The target, a YdhG-like domain-containing protein from Vibrio: MQYDLDVRSDHKTLFLLIRRILIEDFKLLETRKQRITSYSTPNGGVCHMRTTKSGVDIGFLKGIHMIDTYNKLTGTGKVMRVLSIKDAELKIIIHYLSQAIKISTTTR

The starting antibody Fv: VH: QVQLVQSGAEVKKPGASVKVSCKASGYGATFSYIHWVRQAPGQGLEWMGRIILGLDTTKYAPRLQDRVTMTRDTSTSTVYMELSSLRSEDTAVYYCARDDIYTQTYMAYWGQGTTVTVSS VL: DVVMTQSPLSLPVTLGQPASISCKSSQSLLDSTGETTLNWFQQRPGQSPRRLIYEVSNRASGVPDRFSGSGSGTDFTLKISRVEAEDVGVYYCMQALGSLPTFGQGTRLEIK

Predicted starting complex, target first:
Amino acid sequence: MQYDLDVRSDHKTLFLLIRRILIEDFKLLETRKQRITSYSTPNGGVCHMRTTKSGVDIGFLKGIHMIDTYNKLTGTGKVMRVLSIKDAELKIIIHYLSQAIKISTTTR
Amino acid sequence: QVQLVQSGAEVKKPGASVKVSCKASGYGATFSYIHWVRQAPGQGLEWMGRIILGLDTTKYAPRLQDRVTMTRDTSTSTVYMELSSLRSEDTAVYYCARDDIYTQTYMAYWGQGTTVTVSS
Amino acid sequence: DVVMTQSPLSLPVTLGQPASISCKSSQSLLDSTGETTLNWFQQRPGQSPRRLIYEVSNRASGVPDRFSGSGSGTDFTLKISRVEAEDVGVYYCMQALGSLPTFGQGTRLEIK
């Protein structure tokens, strides 16, 4: 499982911090998959997350609907966007997580 | 390395409010989960709530939610717990406790405690 | 409202002998991720609480290996293999299911 790599990564502290926010504060359901860890509501997937060489990547499944205030979202796909995080900049992280949660709950 | 330093003892009358501070230092001092736990004389530990330092996100014990407010000042790495409408049964030592950021596990570090006495 | 019930509430122990403290929860502490957030704290006389064990069986940094935790579901145990004079104090279990921590009543350990 990718999760087993993430908790042994040089970036595990950042990964576990974001994971706790997703689970405990945003109440998302965690599903651990071979290549990534997914976070969802009963209405569907919200994001997925993994560590990389340089940090943590969060993929937002409805990312095209998000406001990229800090110009941090990447990706060329139709819907999904990626936030690549190197440091615990909680203001920025929460800005994008809060939007992703709201989009998922309001669009059902 | 990780330290939690609380404000000094308080004596209050019934019906007043008290505001206790907890300053975090060491690794993760600009962010972390900070809990407030109280202990009446000769009694056990009671969780009051928690705040995420660096955010305005709080969660309170249901029994206290109408009287407790937790706030923070991120620039000084300080959290505050305010308890209103004080009663004699609120006489206790009030502790702040910080989670371990490496493991994201509960209440790894504790402040020295703040004695609050409510008496007429 | 998860209720944590400790036994015994008072535990006199002869120095050098083992001690065992039980903690029972009113519901299973196994969460949806397969984790169990059950912790043990020690409070020496006149001091702040100190974490001994987190997540059932993990010793916190600086905690001697004579302390061990075990259990699952609703039944948990803290053991001290050989009680020393510095172990005098009150021991609390705590759970955090649903991010709502609750403590047991405490077990007072004394040297008889």

Numbering runs sequentially along each chain, with H: and L: marking the binder's heavy and light chains and no prefix marking the target. Every structure and outcome here was computed by structure prediction, and binding was never measured.

The site was mostly helical. Its hydrophobic part, including Leu16, Leu17, Ala88, Leu90 and Ile94, met H:Phe31, H:Leu55 and H:Gln104. Its charged part formed salt bridges, Arg20 with H:Asp99, Asp25 with H:Arg50, and both Arg19 and Arg32 with L:Glu35, while Glu24 accepted hydrogen bonds. Each mutant was built on and compared with the template, meaning the best design up to that point.

H:Tyr27Gln/H:Ile101Val/L:Ser32Arg was predicted to be helpful and became the template. Neither H:27 nor L:32 had a steady target contact before or after, and the smaller valine at H:101 grazed Thr13 just as isoleucine had. The contacts did not explain the gain.

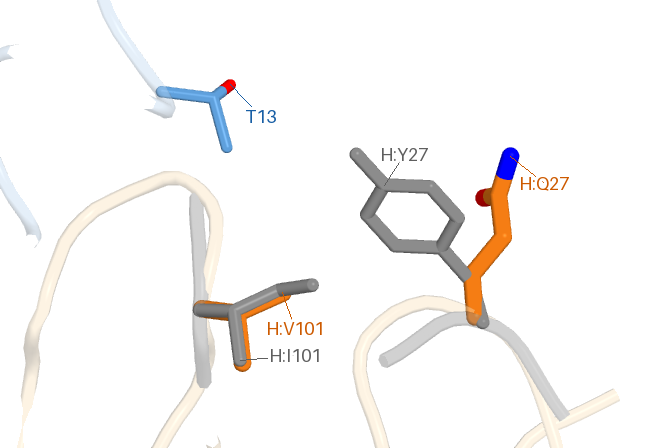
H:Ile101Val and H:Tyr27Gln with Thr13, showing old side chains in gray, new ones in orange and target residues in blue. Here and below, any dashes link polar atoms that lie close in one sampled model; the description keeps to bonds found in a majority of the models.

H:Tyr33Phe/L:Ser99Met was predicted to be very harmful and was dropped. H:Tyr33 had rested against Arg20 and hydrogen-bonded to Asp25, while L:Ser99 had hydrogen-bonded to Glu24. The mutant could not be placed reliably on the target. Each swap removed a hydroxyl serving an acidic residue, a plausible cause, although their shares could not be separated.

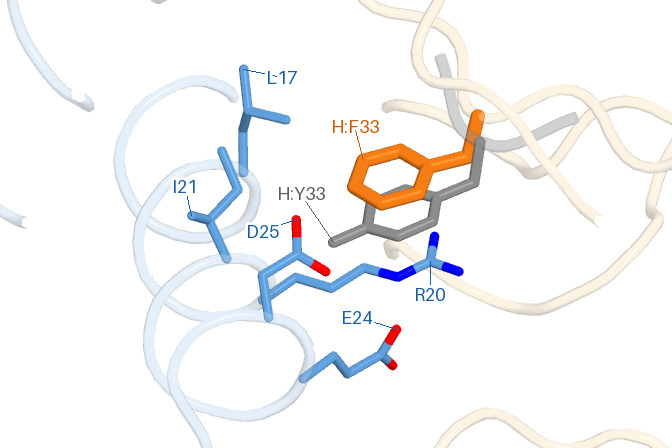
H:Tyr33Phe with Leu17, Arg20, Ile21, Glu24 and Asp25.

With H:Tyr33Trp/H:Gly54Met/H:Gln104Trp, computed binding went down sharply, and the template stayed. H:Gln104 had lain across Leu16, Leu17 and Arg20, hydrogen-bonding to the arginine, and H:Gly54 had just reached Leu90. The new contacts were too uncertain to read. All three swaps added bulk, so crowding was possible, as was loss of the hydrogen bonds to Asp25 and Arg20.

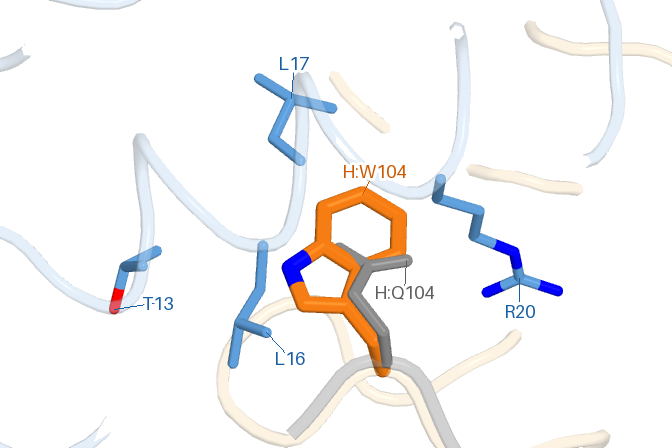
H:Gln104Trp with Thr13, Leu16, Leu17 and Arg20.

L:Glu35Asp/L:Ser99Gln was a far poorer predicted binder and was set aside, with no dependable model of its complex. Aspartate kept the charge that had paired with Arg19 and Arg32 but shortened its reach. Glutamine could still donate a hydrogen bond, yet may have been too long to meet Glu24 as serine had. Similar chemistry need not preserve geometry.

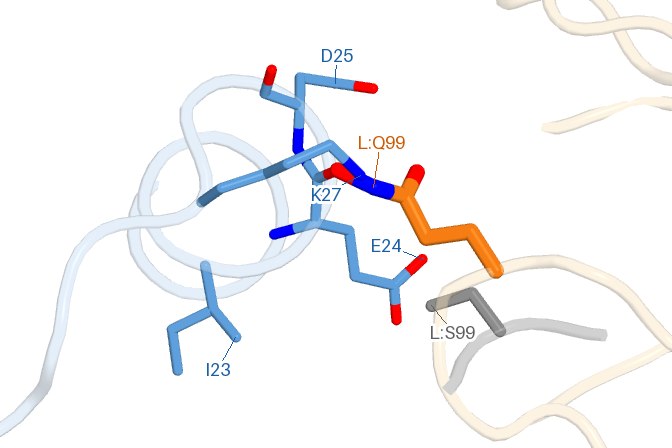
L:Ser99Gln with Ile23, Glu24, Asp25 and Lys27.

For H:Tyr102Met/H:Thr103Asn, predicted binding was much weaker, and neither swap was kept. In CDR-H3, the tyrosine had leaned on Thr13 and the threonine had brushed Leu16. The mutant's position on the target was unresolved, and such modest contacts did not account for so large a loss. A change in loop shape was one possibility.

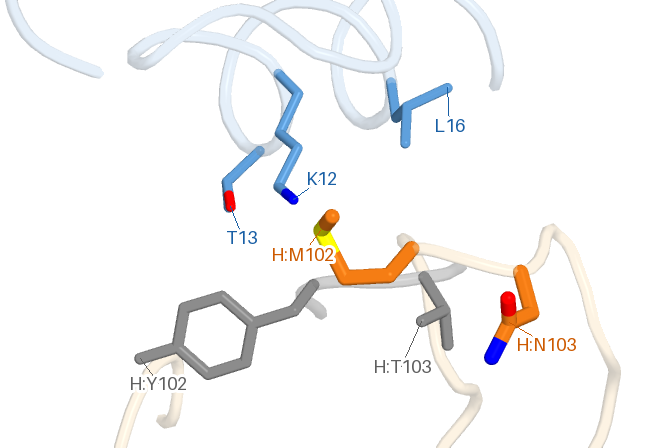
H:Tyr102Met and H:Thr103Asn with Lys12, Thr13 and Leu16.

H:Arg50Lys/H:Leu55Trp/L:Thr33Trp was predicted to be strongly harmful and was discarded. In the template, H:Arg50 bridged both Glu24 and Asp25, H:Leu55 sat against Ile94, and L:Thr33 skimmed Arg19, Glu30 and Arg32. No trustworthy arrangement emerged for the mutant. Lysine may have spanned two carboxylates less well than arginine's broad guanidinium group, or the tryptophans may have lacked room.

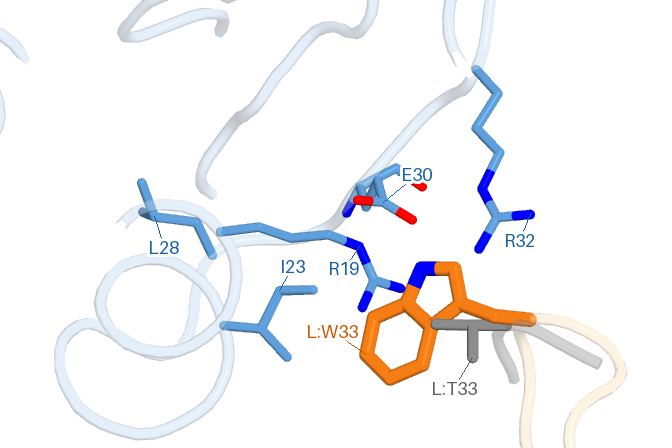
L:Thr33Trp, laid onto the template's pose, with Arg19, Ile23, Leu28, Glu30 and Arg32.

After H:Arg50Lys/H:Gln104Tyr/L:Glu35Gln, computed binding fell steeply, leaving the template unchanged. These swaps altered the partner of Glu24 and Asp25, put a ring in place of the amide that bonded to Arg20, and neutralized the partner of Arg19 and Arg32. With the resulting complex uncertain, no single swap could be blamed, not even the recurring lysine.

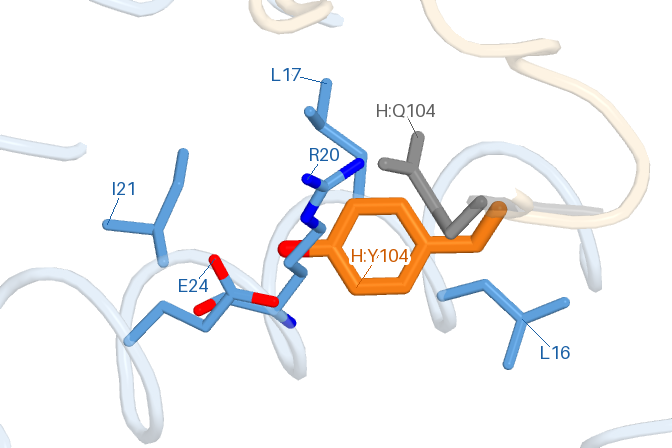
H:Gln104Tyr, laid onto the template's pose, with Leu16, Leu17, Arg20, Ile21 and Glu24.

H:Phe31Thr/H:Gln104Gly gave a much poorer predicted binder, which was not kept and could not be positioned with confidence. Threonine offered less surface than the phenyl ring that had covered Leu17, Ala88 and Leu90. Glycine removed the whole side chain that had engaged Leu16, Leu17 and Arg20, and may also have loosened CDR-H3.

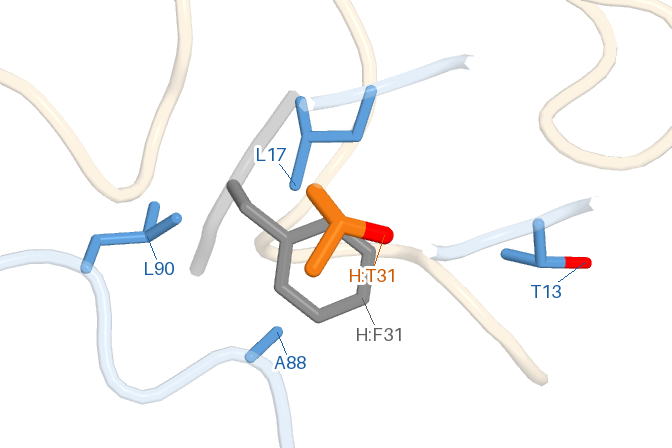
H:Phe31Thr with Thr13, Leu17, Ala88 and Leu90.

With L:Thr33Asn alone, predicted binding was stronger, and the swap was carried forward. Threonine in CDR-L1 had lightly touched Arg19, Glu30 and Arg32, and asparagine kept only the first two of these contacts. A small amide may suit this charged edge of the site, but no new bond explained the improvement.

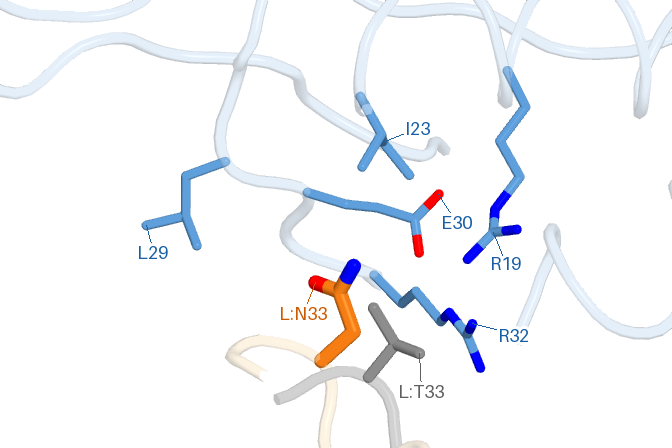
L:Thr33Asn with Arg19, Ile23, Leu29, Glu30 and Arg32.

H:Thr57Leu made a better predicted binder and entered the template. Threonine at this CDR-H2 position had hardly reached Asp25, whereas leucine settled against it. The longer side chain probably helped by filling space at the interface, since it could offer the carboxylate no polar interaction.

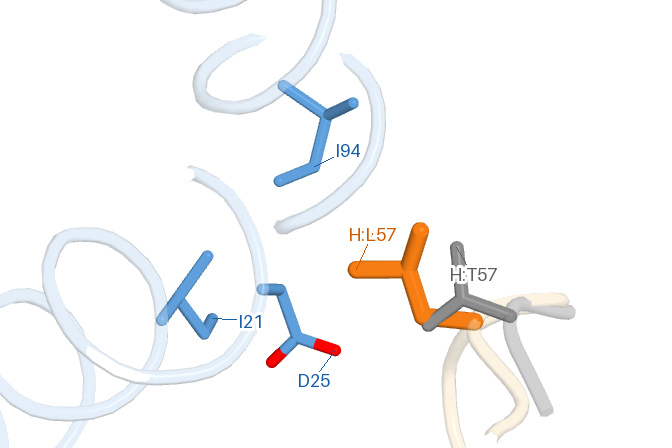
H:Thr57Leu with Ile21, Asp25 and Ile94.

With H:Gln27Tyr/H:Phe31Thr, computed binding went up, and both swaps were kept. H:27 returned to its starting tyrosine without gaining a steady contact. Threonine at H:31 still met Leu17 but gave up the ring's packing with Ala88 and Leu90, so the contacts did not explain the gain. The ring was evidently dispensable here, which suggested that H:Gln104Gly had driven the loss in the earlier H:Phe31Thr mutant, although the template had since changed.

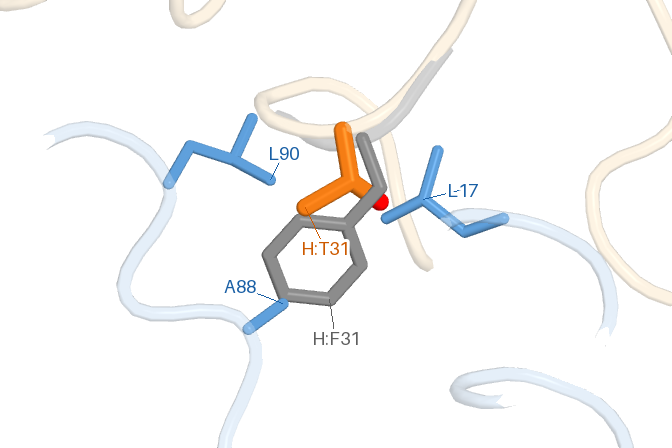
H:Phe31Thr with Leu17, Ala88 and Leu90.

H:Leu55Ala/H:Tyr102Asp was predicted to be helpful and became the template. Leucine had by now been touching Leu90, Lys91 and Ile94. Alanine retained only Leu90, while nearby H:Leu57 took up Ile94. At H:102, glancing contacts with Lys12, Thr13 and Leu16 gave way to a hydrogen bond from aspartate to Thr13. Either the repacking of CDR-H2 or the change in CDR-H3 could have been responsible.

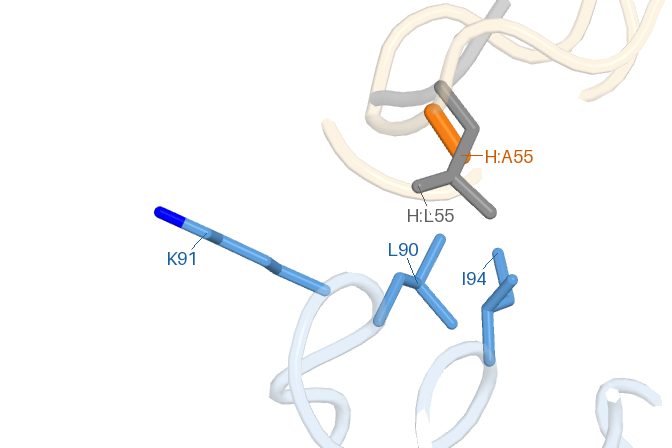
H:Leu55Ala with Leu90, Lys91 and Ile94.

For H:Arg50Gly, predicted binding was weaker, so arginine stayed. Glycine lost the salt bridges to Glu24 and Asp25 and made no lasting contact of its own. H:Lys59 gained a salt bridge to Asp25 and contact with Glu24, and H:Tyr33 packed against Asp25, but these apparently did not make up the loss. This single swap gave direct support for arginine facing the acidic pair.

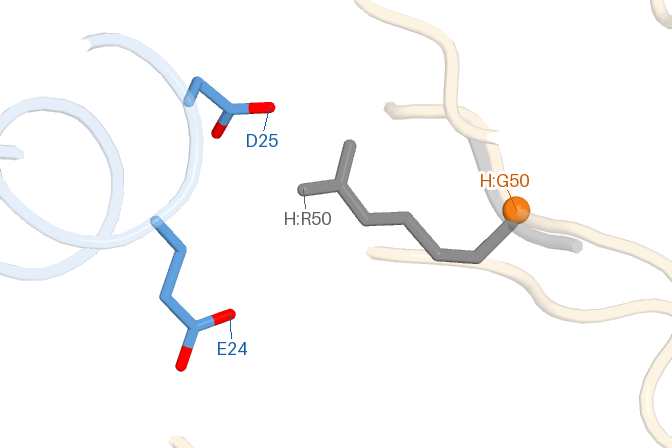
H:Arg50Gly with Glu24 and Asp25.

H:Tyr106Phe was predicted to be harmless but offered no advantage, and the template stood. Tyrosine had lain against Arg20 and hydrogen-bonded to Glu24, whereas phenylalanine only grazed both. The hydroxyl was perhaps expendable because Glu24 had other partners in H:Arg50 and L:Ser99.

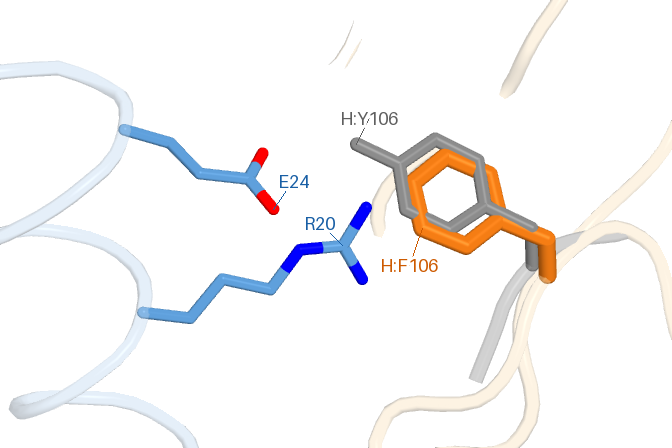
H:Tyr106Phe with Arg20 and Glu24.

H:Tyr27His/H:Val101Ala/L:Glu35Ala left computed binding about level and was not adopted. Histidine lost a faint contact that H:Tyr27 now made with Thr13, while alanine at H:101 brushed that residue as valine had. Alanine at L:35 lost the salt bridges to Arg19 and Arg32. Unless the other swaps compensated, those bridges contributed little, as often happens near solvent. This shifted suspicion for the earlier losses involving L:35 toward the accompanying swaps, including L:Ser99Gln.

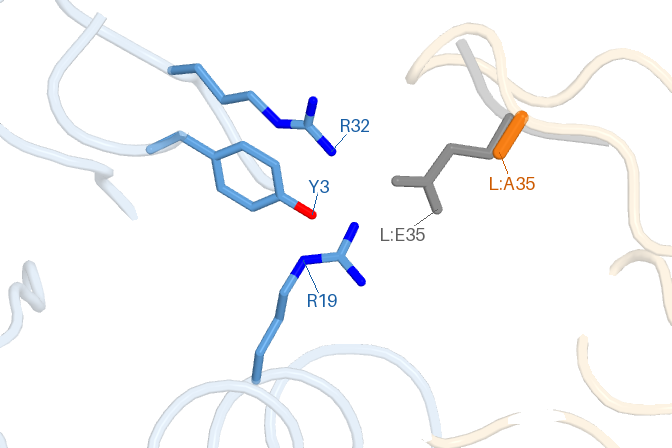
L:Glu35Ala with Tyr3, Arg19 and Arg32.

With H:Asp102Arg, predicted binding was essentially unchanged, and aspartate was retained. The hydrogen bond to Thr13 was replaced by light contacts with Lys12, Thr13 and Leu16. Tolerance of a charge reversal suggested that neither that bond nor the negative charge was important.

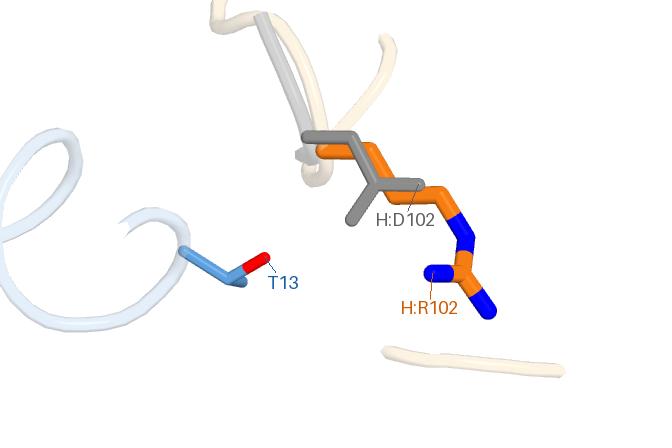
H:Asp102Arg with Thr13.

The best design overall was the template reached with H:Leu55Ala/H:Tyr102Asp. It also carried H:Phe31Thr, H:Thr57Leu, H:Ile101Val, L:Ser32Arg and L:Thr33Asn, and was a far better predicted binder than the start, with a confidently modelled interface.

Its sequence: VH: QVQLVQSGAEVKKPGASVKVSCKASGYGATTSYIHWVRQAPGQGLEWMGRIILGADLTKYAPRLQDRVTMTRDTSTSTVYMELSSLRSEDTAVYYCARDDVDTQTYMAYWGQGTTVTVSS VL: DVVMTQSPLSLPVTLGQPASISCKSSQSLLDRNGETTLNWFQQRPGQSPRRLIYEVSNRASGVPDRFSGSGSGTDFTLKISRVEAEDVGVYYCMQALGSLPTFGQGTRLEIK

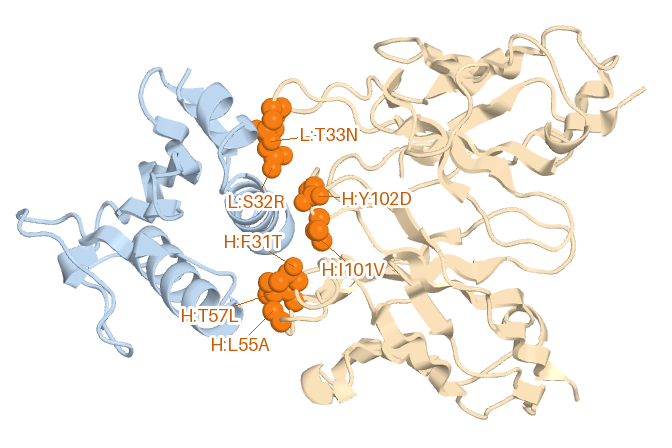
The whole final complex, with the target in pale blue, the binder in pale orange and side chains that differ from the start as orange spheres.

The predictions favored a polar core around Arg20, Glu24 and Asp25. Arginine at H:50 bridged the two acids, H:Tyr33 and L:Ser99 offered them hydroxyls, and H:Gln104 bonded to Arg20 while covering Leu16 and Leu17. Of these, only H:Arg50 was tested alone. H:Asp99, paired with Arg20, and H:Ile52, against Ile21, were never varied.

Around that core, the predictions favored modest side chains: threonine at H:31 against Leu17 and, in the final model, Ala88; alanine at H:55 against Leu90; and leucine at H:57 reaching Asp25 and Ile94. Asparagine was preferred at L:33, beside an L:Arg32 that came to rest on Leu29. The polar bonds made by H:102, H:106 and L:35 appeared optional. The changes to avoid were removing H:Arg50 and, on the less certain evidence of combined swaps, replacing H:Tyr33, lengthening L:Ser99, turning H:Gln104 into glycine or an aromatic residue, adding tryptophans at the interface, or pairing H:Tyr102Met with H:Thr103Asn.